Designing an antibody Fv against a basic helical site on an ANR family transcriptional regulator

One phenylalanine stands out on this site: a bare aromatic ring on a helical surface otherwise rich in lysine and arginine. It belongs to an ANR family transcriptional regulator from Pasteurellaceae, and the binder is an antibody Fv with a heavy chain (HC) and a light chain (LC). The structures and the binding effects are all predictions, obtained by scoring modelled interfaces; nothing here is measured.

Target sequence: MDEKEQKHKEVAEKAAETERNGDYEKAARYWTKASLLTAKSAEFNWCNARSQFCQRMATRPFTGASK

Starting design: VH: EVQLVESGGGLVQPGGSLRLSCATSGYKVSYYLIHWMRQAPGKGLEWVAGIVIRMGKTSHNQRFMDRFTISVDKSTSTAYMQMNSLRAEDTAVYYCARMELHEDEDGLELTQVWGQGTLVTVSS VL: DIQMTQSPSSLSASVGDRVTITCRASQDTMGFVNWYQQKPGKAPKLLIYYRKNLESGVPSRFSGSGSGTDYTLTISSLQPEDFATYYCQQEGVTPNTFGQGTKVEIK

A model of the two together, with the target as the first chain:
Amino acid sequence: MDEKEQKHKEVAEKAAETERNGDYEKAARYWTKASLLTAKSAEFNWCNARSQFCQRMATRPFTGASK
Amino acid sequence: EVQLVESGGGLVQPGGSLRLSCATSGYKVSYYLIHWMRQAPGKGLEWVAGIVIRMGKTSHNQRFMDRFTISVDKSTSTAYMQMNSLRAEDTAVYYCARMELHEDEDGLELTQVWGQGTLVTVSS
Amino acid sequence: DIQMTQSPSSLSASVGDRVTITCRASQDTMGFVNWYQQKPGKAPKLLIYYRKNLESGVPSRFSGSGSGTDYTLTISSLQPEDFATYYCQQEGVTPNTFGQGTKVEIK
Repeated sequence: MDEKEQKHKEVAEKAAETERNGDYEKAARYWTKASLLTAKSAEFNWCNARSQFCQRMATRPFTGASK
Repeated sequence: EVQLVESGGGLVQPGGSLRLSCATSGYKVSYYLIHWMRQAPGKGLEWVAGIVIRMGKTSHNQRFMDRFTISVDKSTSTAYMQMNSLRAEDTAVYYCARMELHEDEDGLELTQVWGQGTLVTVSS
Repeated sequence: DIQMTQSPSSLSASVGDRVTITCRASQDTMGFVNWYQQKPGKAPKLLIYYRKNLESGVPSRFSGSGSGTDYTLTISSLQPEDFATYYCQQEGVTPNTFGQGTKVEIK
């Protein structure tokens, strides 16, 4: 596994952790960063889909969500 | 200090071709995305194309896709845009922009660096 | 293609004024909206990315907000160096598209 693909894994794991903690603004940025570090099409598409999901969550008018 | 320098612009007749280059000067930071934009004199900005460096995925504005193609030479970190079948309406300043990812406290700092632009004039 | 429509097309304001520029998308951009400043003869400069995140080195008087199709750039207290043309851009849906620009002139 090359150095950038290893970095991709680390950033994607950070994105997932951040998302699980409910910080959707920051998670979306981590997912976008992860998408740019992989040469694998499936990982690229997954990370971008998660970034879009997190942006939607960050902008929803849901009560109880941290701003 | 990192700078982007576009080159390859100039005067060309309708139907002609040009190849634009976008090269980094100074030290390199990690960068992963290059976009080309253009701006006709007195007008707004228009996205032309982009490339995700790591994956090699290109995206093109469909209105230009058959005439403009982009590529990157990874060994020199130079981006190119081949422009064919140029028309008068393609007269514009062409910019490249690079998204850079910096290691900061959160690992999330994203900066966007633009070159100063290269003028393409398509005129008989 | 997503059309981005800015309002107003131009404005004049005094130093110290609060300035608000709006951008409306023809469909949902999922918050992937950026704001740029461009001064005459210069390349555009990114101010705000992903709706509200301030680019490094950009003064805190700039802020962004919005969701869905409606987005706003605010300058809380206009300074002499802020006269420029401002553009919004969406990158949620390919092709990336820019608004037509808002020229800010200082009285």

Residues are numbered sequentially along each chain. The phenylalanine is F44 of the target, and in the starting design HC V52, M55 and K57, all in CDR-H2, pack against it. CDR-H3 lies over K26, R29, Y30 and K33, while the light chain covers E25, Q52, Q55, R56 and T59. The starting design is the first running best.

1. The first design combines HC R54V/G107W with LC G31S. In CDR-H2, R54 forms salt bridges with target D2 and E5, packs on K4, L37, T38 and A39, and hydrogen-bonds to the backbone of L37. G107 in CDR-H3 and G31 in CDR-L1 make backbone hydrogen bonds to K33 and Q55. When these replacements are introduced into the running best, binding to the target is predicted to decline. V54 still packs on the K4 to A39 stretch and W107 reaches K7 and V11, but the salt bridges are gone, S31 only grazes T59, and LC Y50 loses its hydrogen bond to T32. The lost polar contacts may together outweigh the added packing. The running best stays.

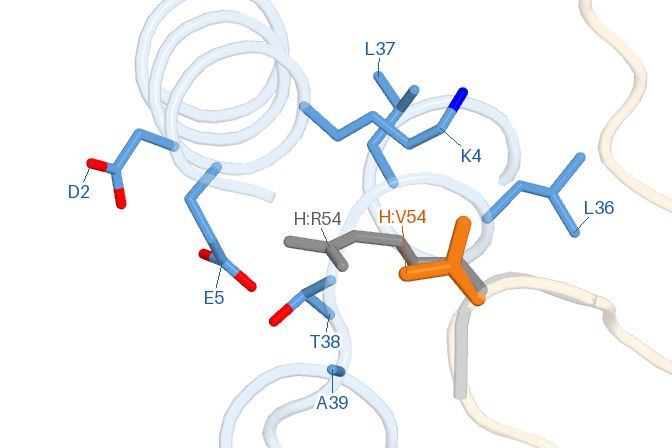
Close-up of HC R54V near target D2, K4, E5, L36, L37, T38 and A39, with the old side chain in gray, the new one in orange and the target's residues in blue. Throughout, dashed lines are the polar contacts of just the one model drawn; the description keeps to bonds found in a majority of the models.

2. The next design carries HC R54N/M99D and LC Y50V. R54 has the contacts just described, M99 in CDR-H3 grazes L36, and Y50 in CDR-L2 packs on R29 and T32 and hydrogen-bonds to T32. Swap in all three and the binder is predicted to end up much weaker. No reliable complex is modelled, so the new contacts cannot be read. Every replacement is smaller than the residue it displaces, and lost packing is a plausible cause, though the three are not separated. The running best is unchanged.

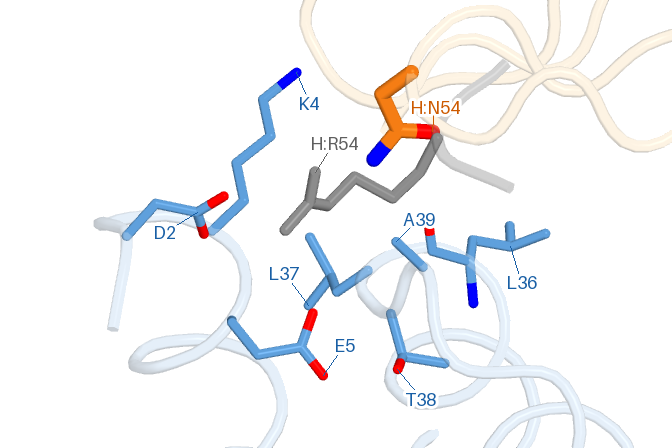
Close-up of HC R54N, laid onto the earlier design's pose, near target D2, K4, E5, L36, L37, T38 and A39.

3. HC L101T/L108S alters two leucines of CDR-H3. L101 packs on K33, and L108 packs on K26, R29 and Y30. L101T/L108S in the binder is expected to lower affinity for the target sharply. Again the model gives no dependable placement. Both replacements are small and polar, so the likely loss is greasy surface against Y30 and the carbon chains of the basic residues. The running best stays.

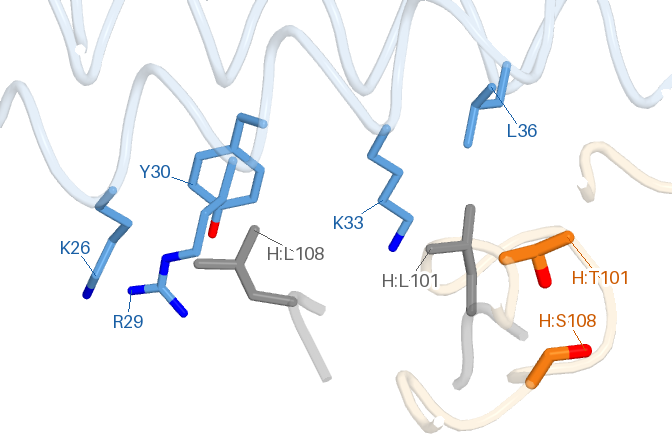
Close-up of HC L108S and L101T, laid onto the earlier design's pose, near target K26, R29, Y30, K33 and L36.

4. This design joins HC M55S with LC M30L. M55 packs on A39, S41 and F44; M30, in CDR-L1, packs on Q52 and R56. Binding-wise, the variant is predicted to be essentially unchanged. S55 keeps only A39, while L30 holds both of its contacts. HC Y32 lets go of K4, L36 and L37, Y31 takes up L37, and L101 adds R29 and T32. The gains at L101 may offset the packing lost at F44. The replacements are not carried forward.

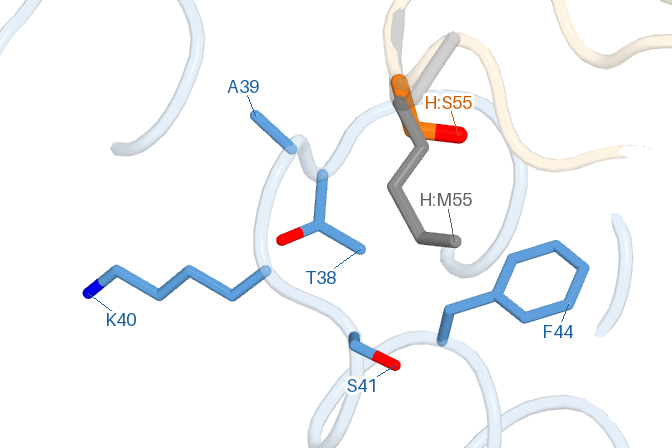
Close-up of HC M55S near target T38, A39, K40, S41 and F44.

5. HC L33V/T111K changes one residue in CDR-H1 and one in CDR-H3, neither of which has a steady contact with the target. Of the two, the running best and the L33V/T111K variant, the better predicted binder of the target is the variant. V33 now just reaches L36, and K111 still touches nothing. Nearby, Y31 replaces Y32 as the tyrosine packing on K4 and L37, and R54 comes close to K4, a like charge. These contacts do not clearly explain the gain. Both replacements are carried forward in the new running best.

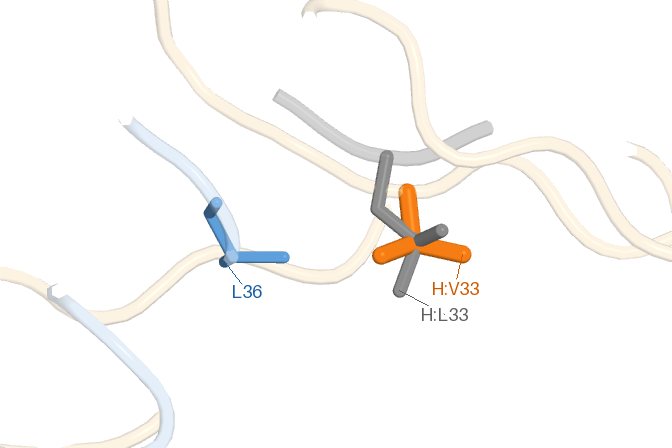
Close-up of HC L33V near target L36.

6. HC R54Y/D106G/G107E is built on that new running best. There R54 packs on K4, L36, L37, T38 and A39, pairs with E5, hydrogen-bonds to the backbone of L37 and crowds K4. D106 and G107 have only slight contacts, with K26 and Y30. When the three replacements are introduced into the running best, binding to the target is predicted to hold roughly steady. Y54 keeps its packing on K4, L37, T38 and A39, and E107 forms a salt bridge with K26. That new charge pair may compensate for the one lost at E5. The running best stays.

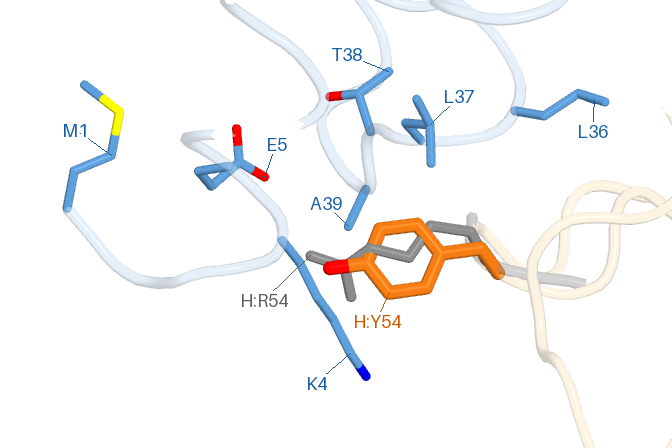
Close-up of HC R54Y near target M1, K4, E5, L36, L37, T38 and A39.

7. HC R54Y returns, now with LC N53S/G92Y. R54 is as in the previous paragraph, N53 in CDR-L2 hydrogen-bonds to R29, and G92 in CDR-L3 brushes Q52. Swap in the three and the binder is predicted to end up weaker. Y54 packs as before, S53 keeps the hydrogen bond, and Y92 still only brushes Q52. LC M30 loses Q52, and Y50 loses a backbone hydrogen bond to Q55. The salt bridge to E5 also disappears, this time without a new one to replace it, which may contribute. The running best is unchanged.

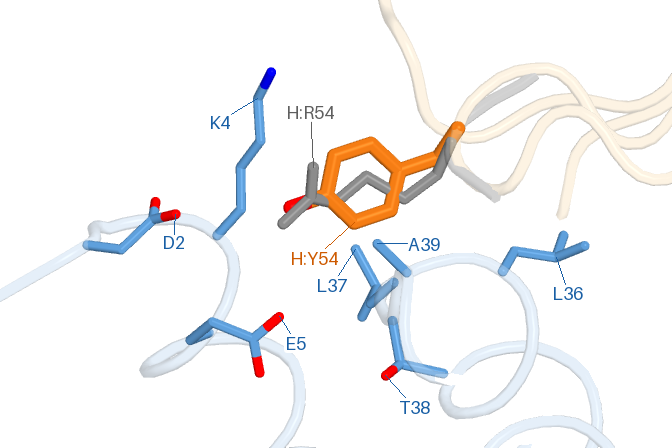
Close-up of HC R54Y near target D2, K4, E5, L36, L37, T38 and A39.

8. LC G31S/F32I changes CDR-L1, where G31 makes a backbone hydrogen bond to Q55 and F32 packs on Q52 and Q55. G31S/F32I in the binder is expected to leave affinity for the target about intact. S31 now hydrogen-bonds to T59, and I32 keeps Q55 but not Q52. LC Y50 loses its hydrogen bond to Q55, and K52 no longer packs on E25. Isoleucine is still greasy, which may be enough at position 32. The running best stays.

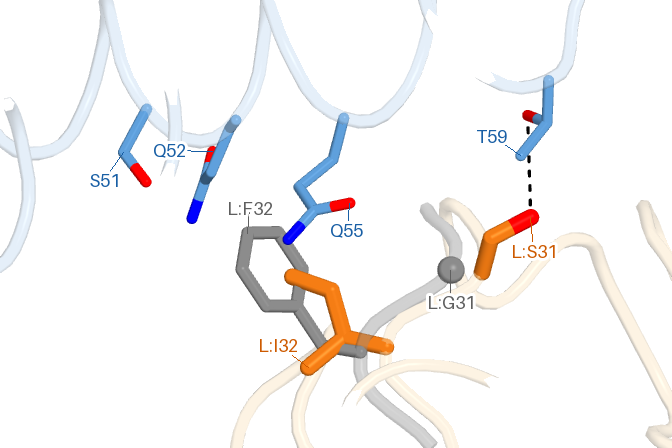
Close-up of LC F32I and G31S near target S51, Q52, Q55 and T59.

9. HC V52I/K57L is combined with LC N53D. V52 and K57 both pack on F44, and N53 hydrogen-bonds to R29. Binding-wise, this variant is predicted to be severely impaired. No trustworthy complex is modelled, so there are no new contacts to examine. The result is unexplained: two of the replacements are greasy residues facing an aromatic ring, and the third places an acid near an arginine. The running best stays.

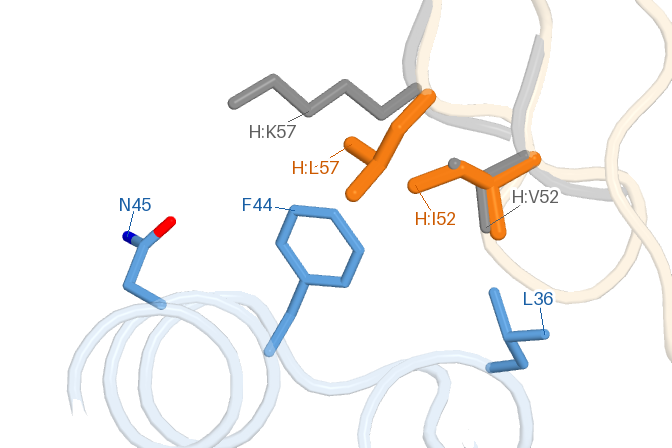
Close-up of HC V52I and K57L, laid onto the earlier design's pose, near target L36, F44 and N45.

10. HC M55S returns, this time with LC N53S. In the running best M55 packs on A39 and F44, and N53 hydrogen-bonds to R29. Of the two, the running best and the M55S/N53S variant, the better predicted binder of the target is the running best, by a wide margin. The model settles on no clear arrangement. Serine offers F44 little to pack against, but M55S held steady in the starting design with a different partner, so the size of the drop remains unexplained.

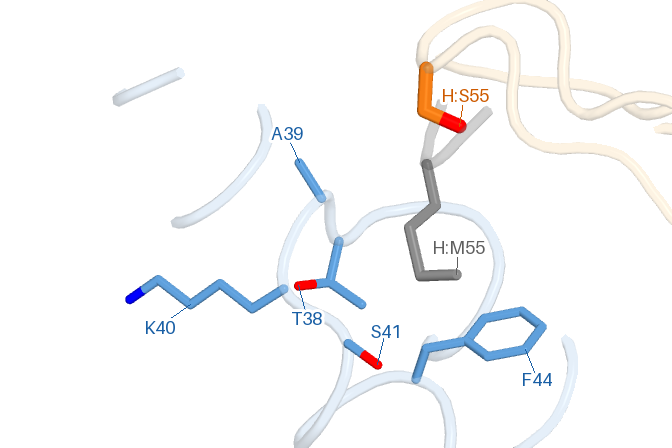
Close-up of HC M55S, laid onto the earlier design's pose, near target T38, A39, K40, S41 and F44.

11. HC L101M is paired with LC F32I. L101 packs on R29, T32 and K33 and makes a backbone hydrogen bond to K33; F32 packs on Q52 and Q55. When both are introduced into the running best, binding to the target is predicted to hold about steady. M101 keeps every contact of L101, and I32 keeps Q55. LC G31 and Y50 lose backbone hydrogen bonds to Q55, though Y50 now packs on it. Methionine is also large and greasy, which probably explains why it is tolerated. The running best stays.

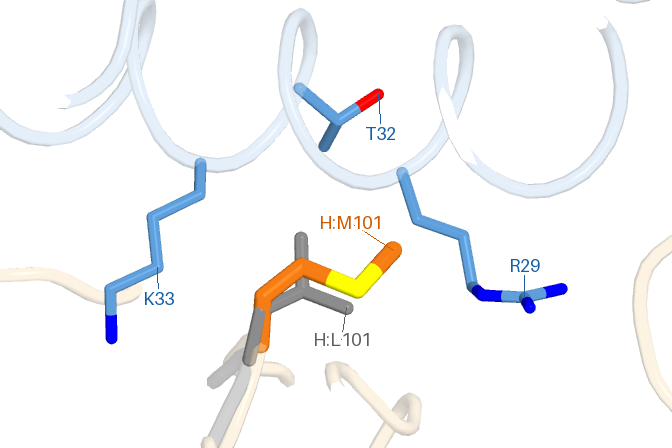
Close-up of HC L101M near target R29, T32 and K33.

12. HC L101E/L108I changes both CDR-H3 leucines. L101 is as just described; L108 packs on R29, Y30 and K33 and makes a backbone hydrogen bond to R29. Swap in L101E/L108I and the binder is predicted to end up much weaker. No usable complex is modelled. Isoleucine closely resembles leucine, whereas glutamate gives up greasy surface for charge, so L101E is the likelier culprit, though this design alone cannot prove it. The running best is unchanged.

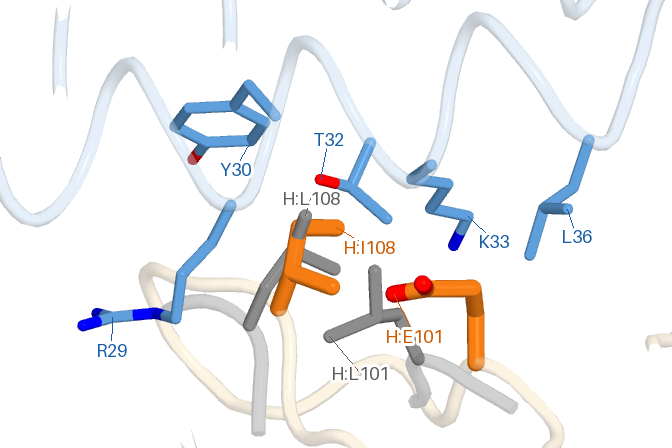
Close-up of HC L108I and L101E near target R29, Y30, T32, K33 and L36.

13. HC L101M/G107A again changes CDR-H3, where L101 has the contacts given above and G107 grazes Y30. L101M/G107A in the binder is expected to leave affinity for the target nearly intact. M101 now packs on K33 alone, and L108 loses its hydrogen bond to R29. In exchange, the backbones of A107 and H102 hydrogen-bond to K33, and that of E103 to K7. These gains may balance the losses. The running best stays.

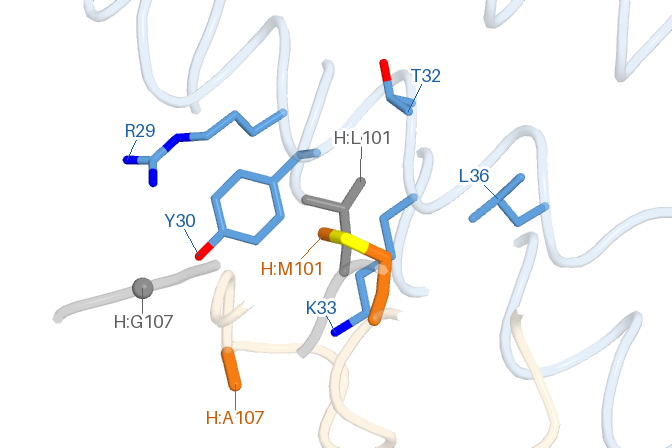
Close-up of HC L101M and G107A near target R29, Y30, T32, K33 and L36.

14. LC D28S/R51Q/K52L removes three charged residues. D28 forms a salt bridge with R56, R51 and K52 both pair with E25, and R51 also packs on T59. Binding-wise, the variant is predicted to be severely impaired. The binder shifts on the target: S28 touches nothing, Q51 and L52 pack on Q55, and HC Y31 leaves K4 and L37. Losing every one of these charge pairs at once is the likely reason. The running best stays.

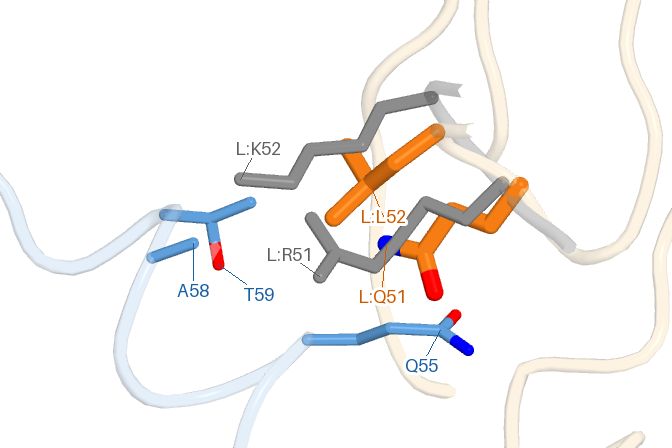
Close-up of LC R51Q and K52L, with the old binder laid onto the new pose, near target Q55, A58 and T59.

15. HC E103V is combined with LC N53K. E103 in CDR-H3 only skims Y30, and N53 hydrogen-bonds to R29. Of the two, the running best and the E103V/N53K variant, the better predicted binder of the target is the running best, again by a wide margin. No reliable complex is modelled. Both replacements make the binder more positive opposite a basic surface, and repulsion may be the cause. The running best is unchanged.

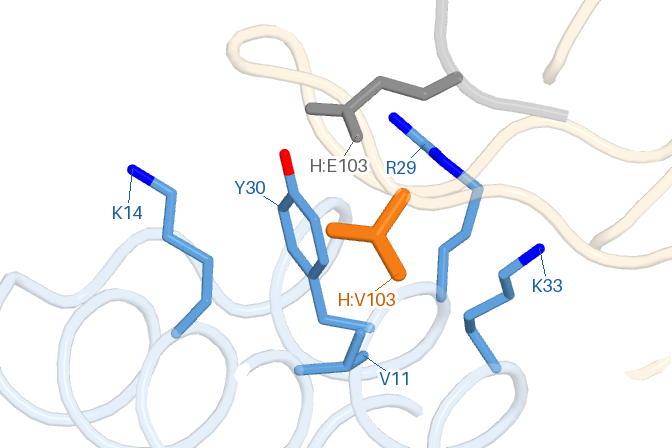
Close-up of HC E103V, laid onto the earlier design's pose, near target V11, K14, R29, Y30 and K33.

16. HC R54Y/G107E/L108I keeps two replacements from paragraph 6, leaves D106 in place and adds L108I. R54 packs on K4 through A39 and pairs with E5, G107 grazes Y30, and L108 packs on R29, Y30 and K33. When the three are introduced into the running best, binding to the target is predicted to improve. Y54 packs on K4, L37, T38 and A39, E107 pairs with K26, and I108 keeps all the contacts of L108. HC E103 also gains a salt bridge with K7. Two new acid-lysine pairs may account for the gain, which belongs to the set as a whole. All three are carried forward.

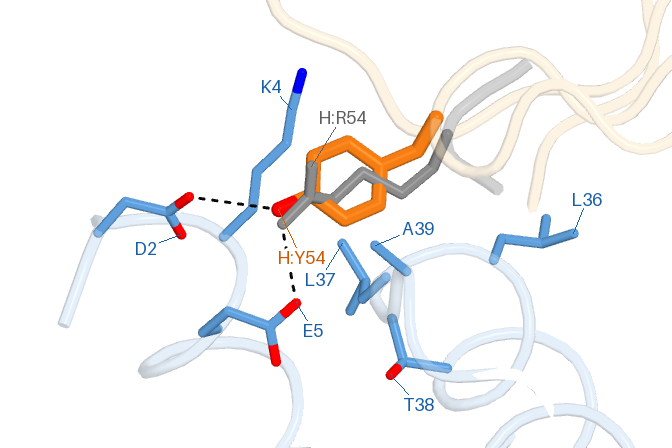
Close-up of HC R54Y near target D2, K4, E5, L36, L37, T38 and A39.

This last variant is the best design overall, and it is predicted to bind far more strongly than the starting design. It carries HC L33V/R54Y/G107E/L108I/T111K and an unchanged light chain. Its modelled interface is held with moderate confidence.

Final design: VH: EVQLVESGGGLVQPGGSLRLSCATSGYKVSYYVIHWMRQAPGKGLEWVAGIVIYMGKTSHNQRFMDRFTISVDKSTSTAYMQMNSLRAEDTAVYYCARMELHEDEDEIELKQVWGQGTLVTVSS VL: DIQMTQSPSSLSASVGDRVTITCRASQDTMGFVNWYQQKPGKAPKLLIYYRKNLESGVPSRFSGSGSGTDYTLTISSLQPEDFATYYCQQEGVTPNTFGQGTKVEIK

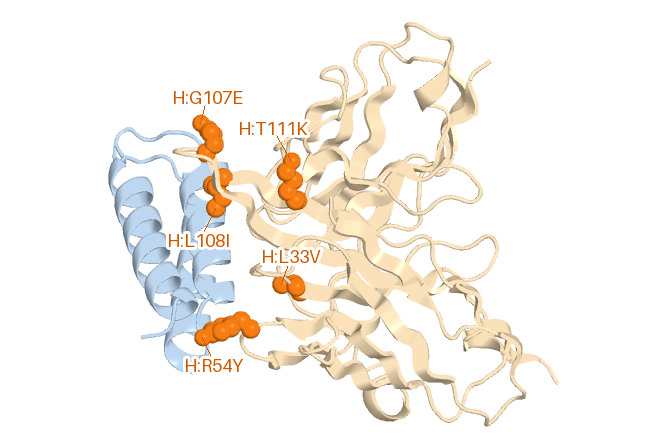
The whole final complex, with the target in pale blue, the binder in pale orange and the side chains that differ from the starting design as orange spheres.

What this target wants from a binder

The predictions favor greasy side chains over the middle of the site and well-placed charges around it. At HC 101, leucine or methionine suits R29, T32 and K33; threonine and glutamate appear only in much weaker designs. At HC 108, leucine and isoleucine both fit against R29, Y30 and K33, while serine appears only in a failed pair.

At HC 54, tyrosine packs well on K4, L37, T38 and A39, but its outcome depends on its partners: it does best alongside G107E, whose acid pairs with K26. Valine and asparagine at 54 appear only in losing combinations. Acids also serve CDR-H3 at E103, facing K7 and K33, and at D106, facing K14.

F44 is covered by HC V52, M55 and K57. Keeping them is the cautious choice, since M55S gives mixed results and V52I/K57L was tried only within a failed set.

On the light chain, the predictions favor keeping D28 opposite R56, and R51 and K52 opposite E25, because removing all three together is costly. Position 32 accepts phenylalanine or isoleucine. N53, which hydrogen-bonds to R29, is best left alone: serine, aspartate and lysine there all come in weaker designs, though never by themselves. Above all, avoid small polar residues in place of the CDR-H3 leucines, and avoid adding positive charge opposite the target's lysines and arginines.